Client: The target is the mRNA interferase MazF from Halobacteria: MQVRRGDIVIVDLSPTKGSEQQGTNRPCVVIQNDVGNRNSPTTIIAPFTKQYNPDNTYPFEVEVLASNTSLNQDSVADLSQIRVVDINKGVKTNIGSVPSARMAKIDTAIKTSLGL

The starting nanobody is: QVQLQESGGGLVQAGGSLRLSCAASGRSISTYLLGWFRQAPGKEREFVATISASGGNAYYTDSVKGRFTISRDNAKNTVYLQMNSLKPDDTAVYYCAAFGINYSGSDPVVDEEYWGQGTQVTVSS

Predicted complex (target, then binder):
């Protein structure tokens, strides 16, 4: 399977030790650069969530609108919950893409989440 | 349960066109994300196109952009793939899929996933 930066993918986030973020069949955005995506068995993703404060989102939260994506409700990409996943074992399918304007905001949120 | 049945495949000359249909039964697909996927011999199934439940957003793999168009008709419970300017590399079994995304919890989850049986598309040079 090939994935590209900005793809919306369905991922199995099942816990390995019971303390990590969990859940099967979660929509996530691919944030790893495409050189890594082509040349590594792994990629890096951030999950979507509806748990956010609409009056004051955190800098690591990026709203993605249903009107602009394959998701049919407004959601937030949570850049505080990034994870490495195996492409062939962890990524089930590609279902769409995040618009480039939103990927620019995701770039900023990644830097904030990582203290860069 | 949703049952999906593709039709409209066949043999076509390079540069030609085909229109695939995928009829759904058992339940309305109006709230589902719908897509077309394809599998060439000896290759993994690949994403071709998806369309949002509203029909307002379509996304395509790079190799088909500008040539393929996904559409949906919720009244007929059907999704379509119009394939123009076909190339031999488009030769594959084409699968229709429907995904239900559940938003009732704090996090969205795909908790319904249905696939058709596939229809063969063969593009001769």
């Amino acid at each position: 399977m090939q994935v590209r930066r900005g793809d919306i993918v369905i991922v199995d986030l099942s816990p390995t030790k019971g303390s990590e973020q969990q859940g099967t069949n979660r929509p996530c955005v691919v944030i790893q650069n495409d050189v890594g995506n082509r040349n590594s068995p792994t990629t890096i993703i951030a999950p979507f969530t509806k748990q956010y404060n609409p009056d004051n989102t955190y800098p690591f939260e990026v709203e993605v609108l249903a009107s602009n994506t394959s998701l049919n409700q407004d959601s937030v990409a949570d850049l505080s919950q990034i994870r490495v996943v195996d492409i062939n074992k962890g990524v089930k399918t590609n279902i769409g893409s995040v618009p480039s304007a939103r990927m620019a905001k995701i770039d900023t949120a990644i830097k904030t989440s990582l203290g860069l | 349960q949703v049952q999906l049945q593709e039709s409209g495949g066949g043999l076509v000359q390079a540069g030609g066109s085909l229109r695939l249909s995928c009829a759904a039964s058992g339940r309305s697909i109006s709230t589902y994300l719908l897509g077309w996927f394809r599998q060439a011999p000896g290759k993994e199934r690949e994403f071709v196109a998806t369309i949002s439940a509203s029909g307002g957003n379509a996304y395509y793999t790079d190799s088909v952009k500008g040539r393929f168009t996904i559409s949906r008709d919720n009244a007929k419970n059907t999704v379509y793939l119009q394939m123009n300017s076909l190339k031999p590399d488009d030769t594959a079994v084409y699968y229709c899929a429907a995904f239900g995304i559940n938003y009732s919890g704090s996090d969205p989850v795909v908790d319904e996933e249905y696939w058709g049986q596939g229809t063969q598309v063969t593009v001769s040079s």

Consultant: All structures and outcomes here are model predictions, so experiments might show something different.

Client: What does Y103R in the binder's CDR3 do?

Consultant: It ranks worse than the starting design, our baseline. Tyrosine lies against target K50, N72 and Q73 and hydrogen-bonds to N72. Arginine keeps only the Q73 contact, and its positive charge may be unwelcome near K50.

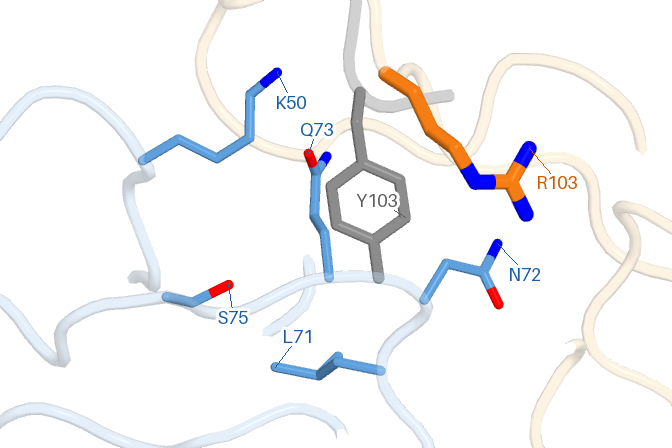
Y103R beside target K50, N72 and Q73, with the old side chain gray, the new one orange and target residues blue. Here and below, any dashes link polar atoms that lie close in one sampled model; the discussion ignores those that don't recur across predictions.

Client: And Y103T?

Consultant: The calculation disfavors it too. Threonine hydrogen-bonds to target Q73 and, through its backbone, to K50, but loses N72. New polar bonds apparently cannot replace the ring's broad surface.

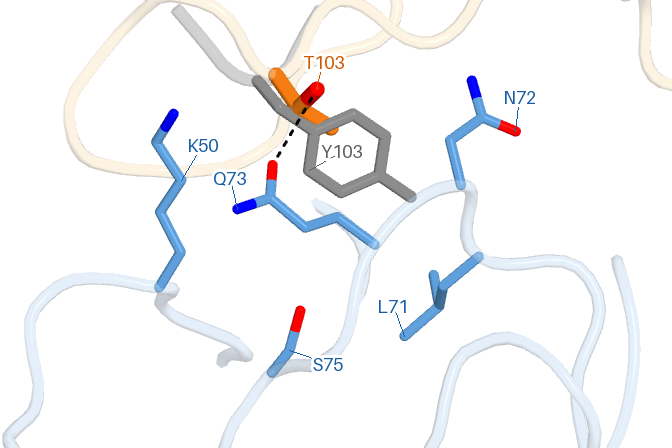
Y103T near target K50, N72 and Q73.

Client: How about T31S in CDR1?

Consultant: It ranks about the same, so the baseline stays. Both residues bond to target N72 through their backbone, which probably makes threonine's methyl group dispensable.

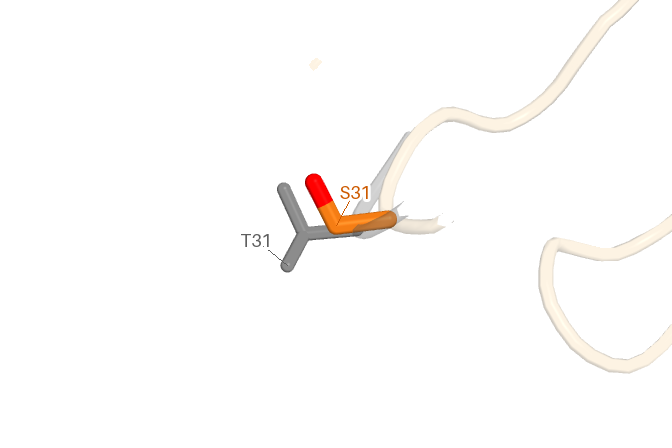
T31S, with no target residue near enough to draw.

Client: What about I101R+Y103D in CDR3?

Consultant: That candidate ranks far worse. In the baseline, I101 only grazes target L71 and N72, while Y103 rests against the patch from K50 to the loop at Q73. The candidate cannot be placed reliably, so contacts cannot explain the drop or assign it to either swap.

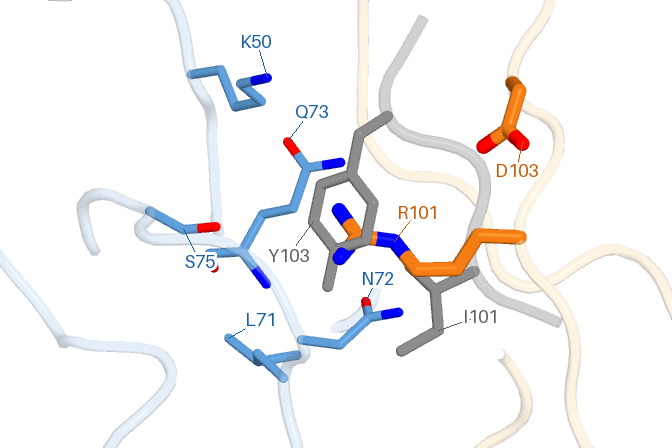
I101R+Y103D laid onto the baseline's pose, near target K50, L71, N72 and Q73.

Client: How does Y59L in CDR2 fare?

Consultant: It is disfavored. Tyrosine lies along the target strand at N94, G96 and S97 and hydrogen-bonds to target D7. Leucine, shorter and lacking a hydroxyl, retains only G96 and S97.

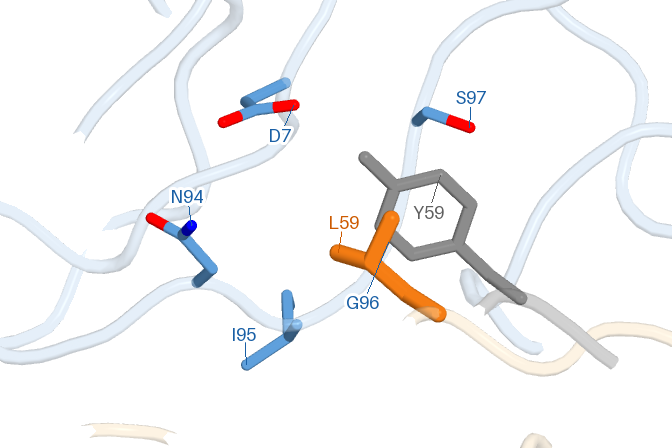
Y59L with target D7, N94, G96 and S97.

Client: What happens with Y103L?

Consultant: It ranks far worse. No dependable pose emerges to compare with tyrosine's contacts at target K50, N72 and Q73. The outcome suggests that being hydrophobic is not enough at this position.

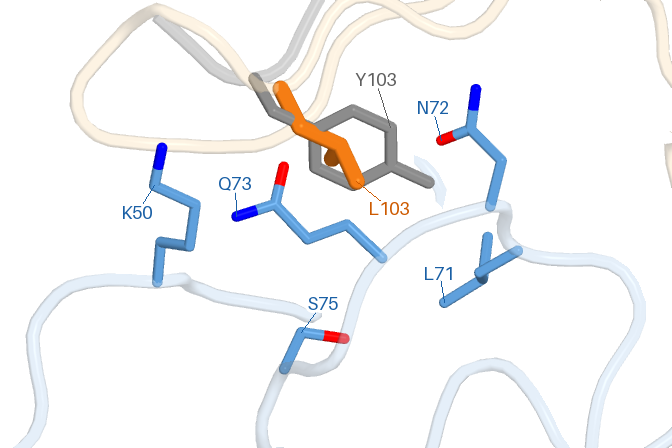
Y103L beside target K50, N72 and Q73.

Client: And I101H?

Consultant: The calculation strongly disfavors it. Isoleucine merely brushes target L71 and N72, and the histidine candidate's placement is uncertain, so the contacts offer no explanation. I101 might help shape CDR3, but that is conjecture.

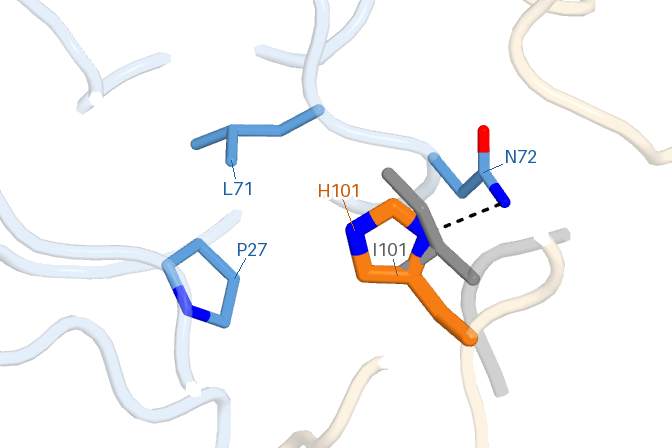
I101H near target P27, L71 and N72.

Client: What does F99Y in CDR3 do?

Consultant: The ranking hardly moves, and F99 stays. Either ring just skims target T93, and the added hydroxyl finds no partner on the target.

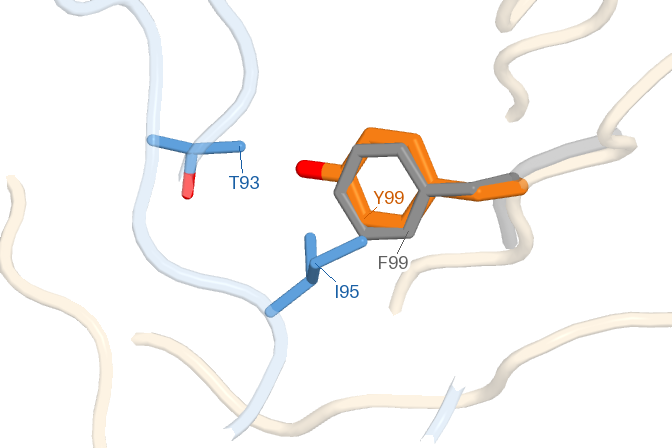
F99Y near target T93 and I95.

Client: How about Y103A+D107E?

Consultant: This pair ranks worse. Alanine scarcely reaches target K50 and Q73. In CDR3, glutamate preserves D107's salt bridge to target R26 but gives up the packing and hydrogen bond with target T49. Binder K65 also comes near the similarly charged target R4. Either swap could be responsible.

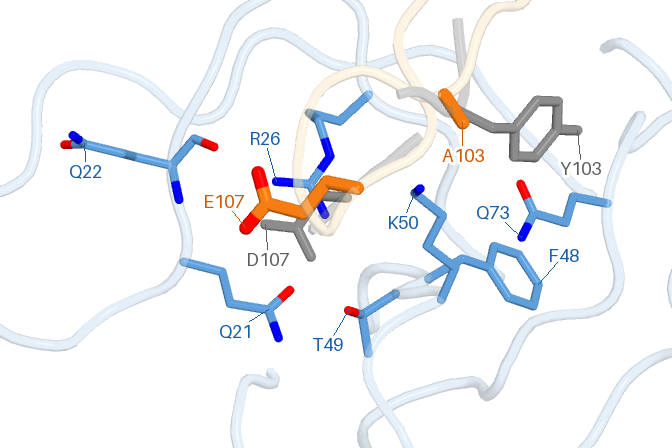
Y103A+D107E among target R26, T49, K50 and Q73.

Client: And N57G+Y103L?

Consultant: It is heavily disfavored. The baseline's N57, in CDR2, hydrogen-bonds to the backbone of target S67 and T69, which glycine has no side chain to do, but there is no trustworthy pose to inspect. Y103L alone already ranks far worse, so glycine's effect is unknown.

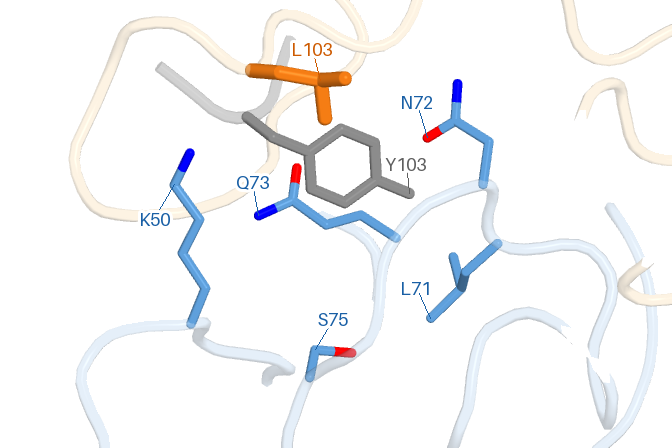
The Y103L swap with target K50, N72 and Q73.

Client: What about N57H+Y59H?

Consultant: It comes out roughly level, leaving the baseline unchanged. H57 still rests on target N68 and T69 and bonds to the S67 backbone, though no longer to that of T69. H59 keeps the bond to target D7, adds one to N94 and loses S97. Polar rings seem able to cover much the same roles.

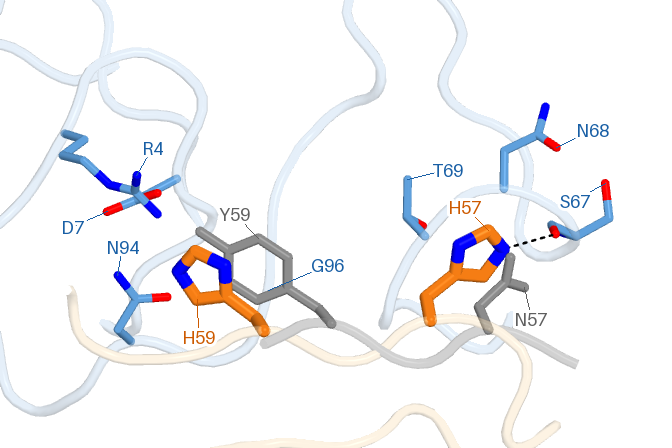
N57H+Y59H with target D7, S67, N68, T69 and N94.

Client: How does S106T in CDR3 fare?

Consultant: It is neither favored nor disfavored, and is not kept. Threonine still touches target Q51 but loses serine's backbone bonds to T49, K50 and Q51. A new bond from the binder's Y103 backbone to target K50 may compensate.

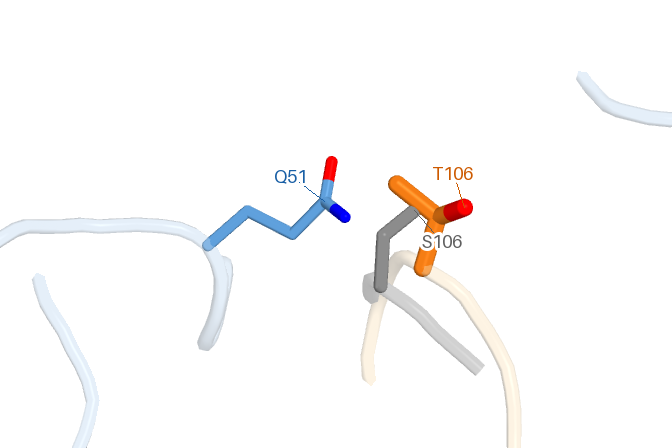
S106T beside target Q51.

Client: What about Y59S+Y103F?

Consultant: This candidate ranks better and becomes the baseline. Phenylalanine keeps a ring against target K50 and Q73 without the bonds to N72, while serine touches only target G96. Elsewhere, binder F47 gains contact with G96, and binder F99 with target I10 and I95.

The smaller residue at 59 may let nearby rings settle closer, although shrinking it to leucine is disfavored. Neither swap appears alone, so the credit belongs to the pair.

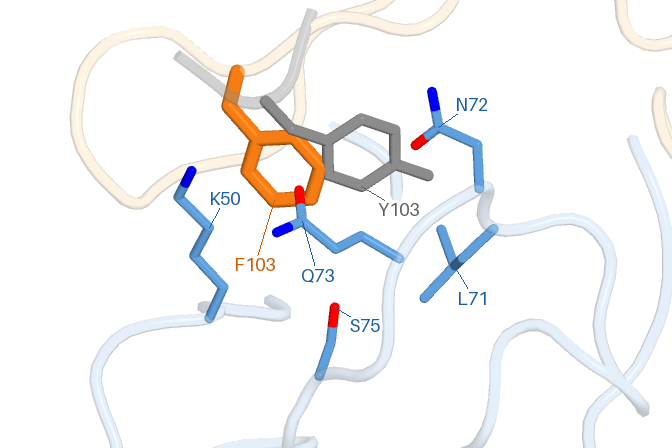
The Y103F swap near target K50, N72 and Q73.

Client: And S106N+P108L in CDR3?

Consultant: The calculation favors it, so both swaps join the baseline. Leucine keeps proline's contacts with target R26, P27 and F48, reaches L71 and adds a backbone hydrogen bond with F48. Unlike proline, it has a backbone NH to donate, and its branched side chain plausibly suits this nonpolar patch.

Asparagine retains serine's backbone bond with target K50 but loses T49 and Q51. The pose also shifts, and the two swaps' effects cannot be separated.

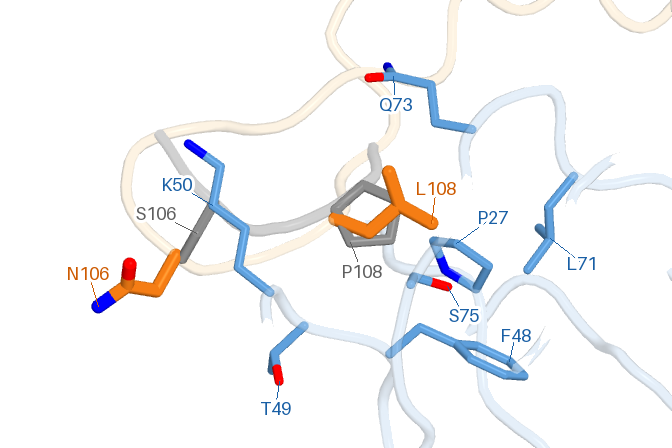
S106N+P108L among target P27, F48, K50 and L71.

Client: What does N57V do?

Consultant: It ranks better and is carried forward. Asparagine touches target T69 and S70 and bonds to the T69 backbone. Valine gives up that bond and sits against N68 and T69. Binder F47 moves from target T93 to I95, and binder F99 picks up target I10. Nonpolar packing may outweigh the lost hydrogen bonding.

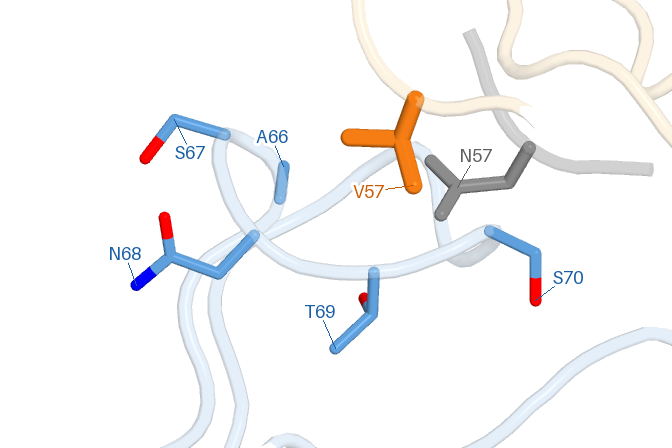
N57V beside target N68, T69 and S70.

Client: Which design is best overall?

Consultant: The one carrying N57V+Y59S+Y103F+S106N+P108L, which ranks far better than the start and has a confidently predicted interface: QVQLQESGGGLVQAGGSLRLSCAASGRSISTYLLGWFRQAPGKEREFVATISASGGVASYTDSVKGRFTISRDNAKNTVYLQMNSLKPDDTAVYYCAAFGINFSGNDLVVDEEYWGQGTQVTVSS

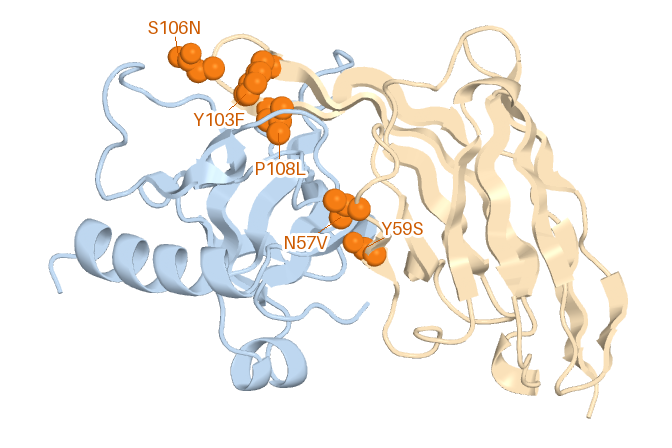
The final complex, with the target pale blue, the binder pale orange and side chains that differ from the start as orange spheres.

Client: So what does this target want from a binder?

Consultant: The predictions favor nonpolar packing supported by backbone hydrogen bonds, much of it from CDR3. They prefer an aromatic ring at binder position 103, against target K50 and Q73. Leucine at 108, favored together with N106, covers target P27, F48 and L71. Binder D107 supplies a negative charge for target R26, while the backbones of binder 106, 108 and 110 pair with target K50, F48 and N25.

Outside CDR3, the calculation favors a compact valine at 57 against target N68 and T69, and accepts serine at 59 alongside F103. Binder L33, F47 and T50 gather around target I95, though no swap tests them.

The predictions argue against leucine at 59, histidine at 101 despite that position's light initial contact, and losing the ring at 103, since every candidate without it ranks worse.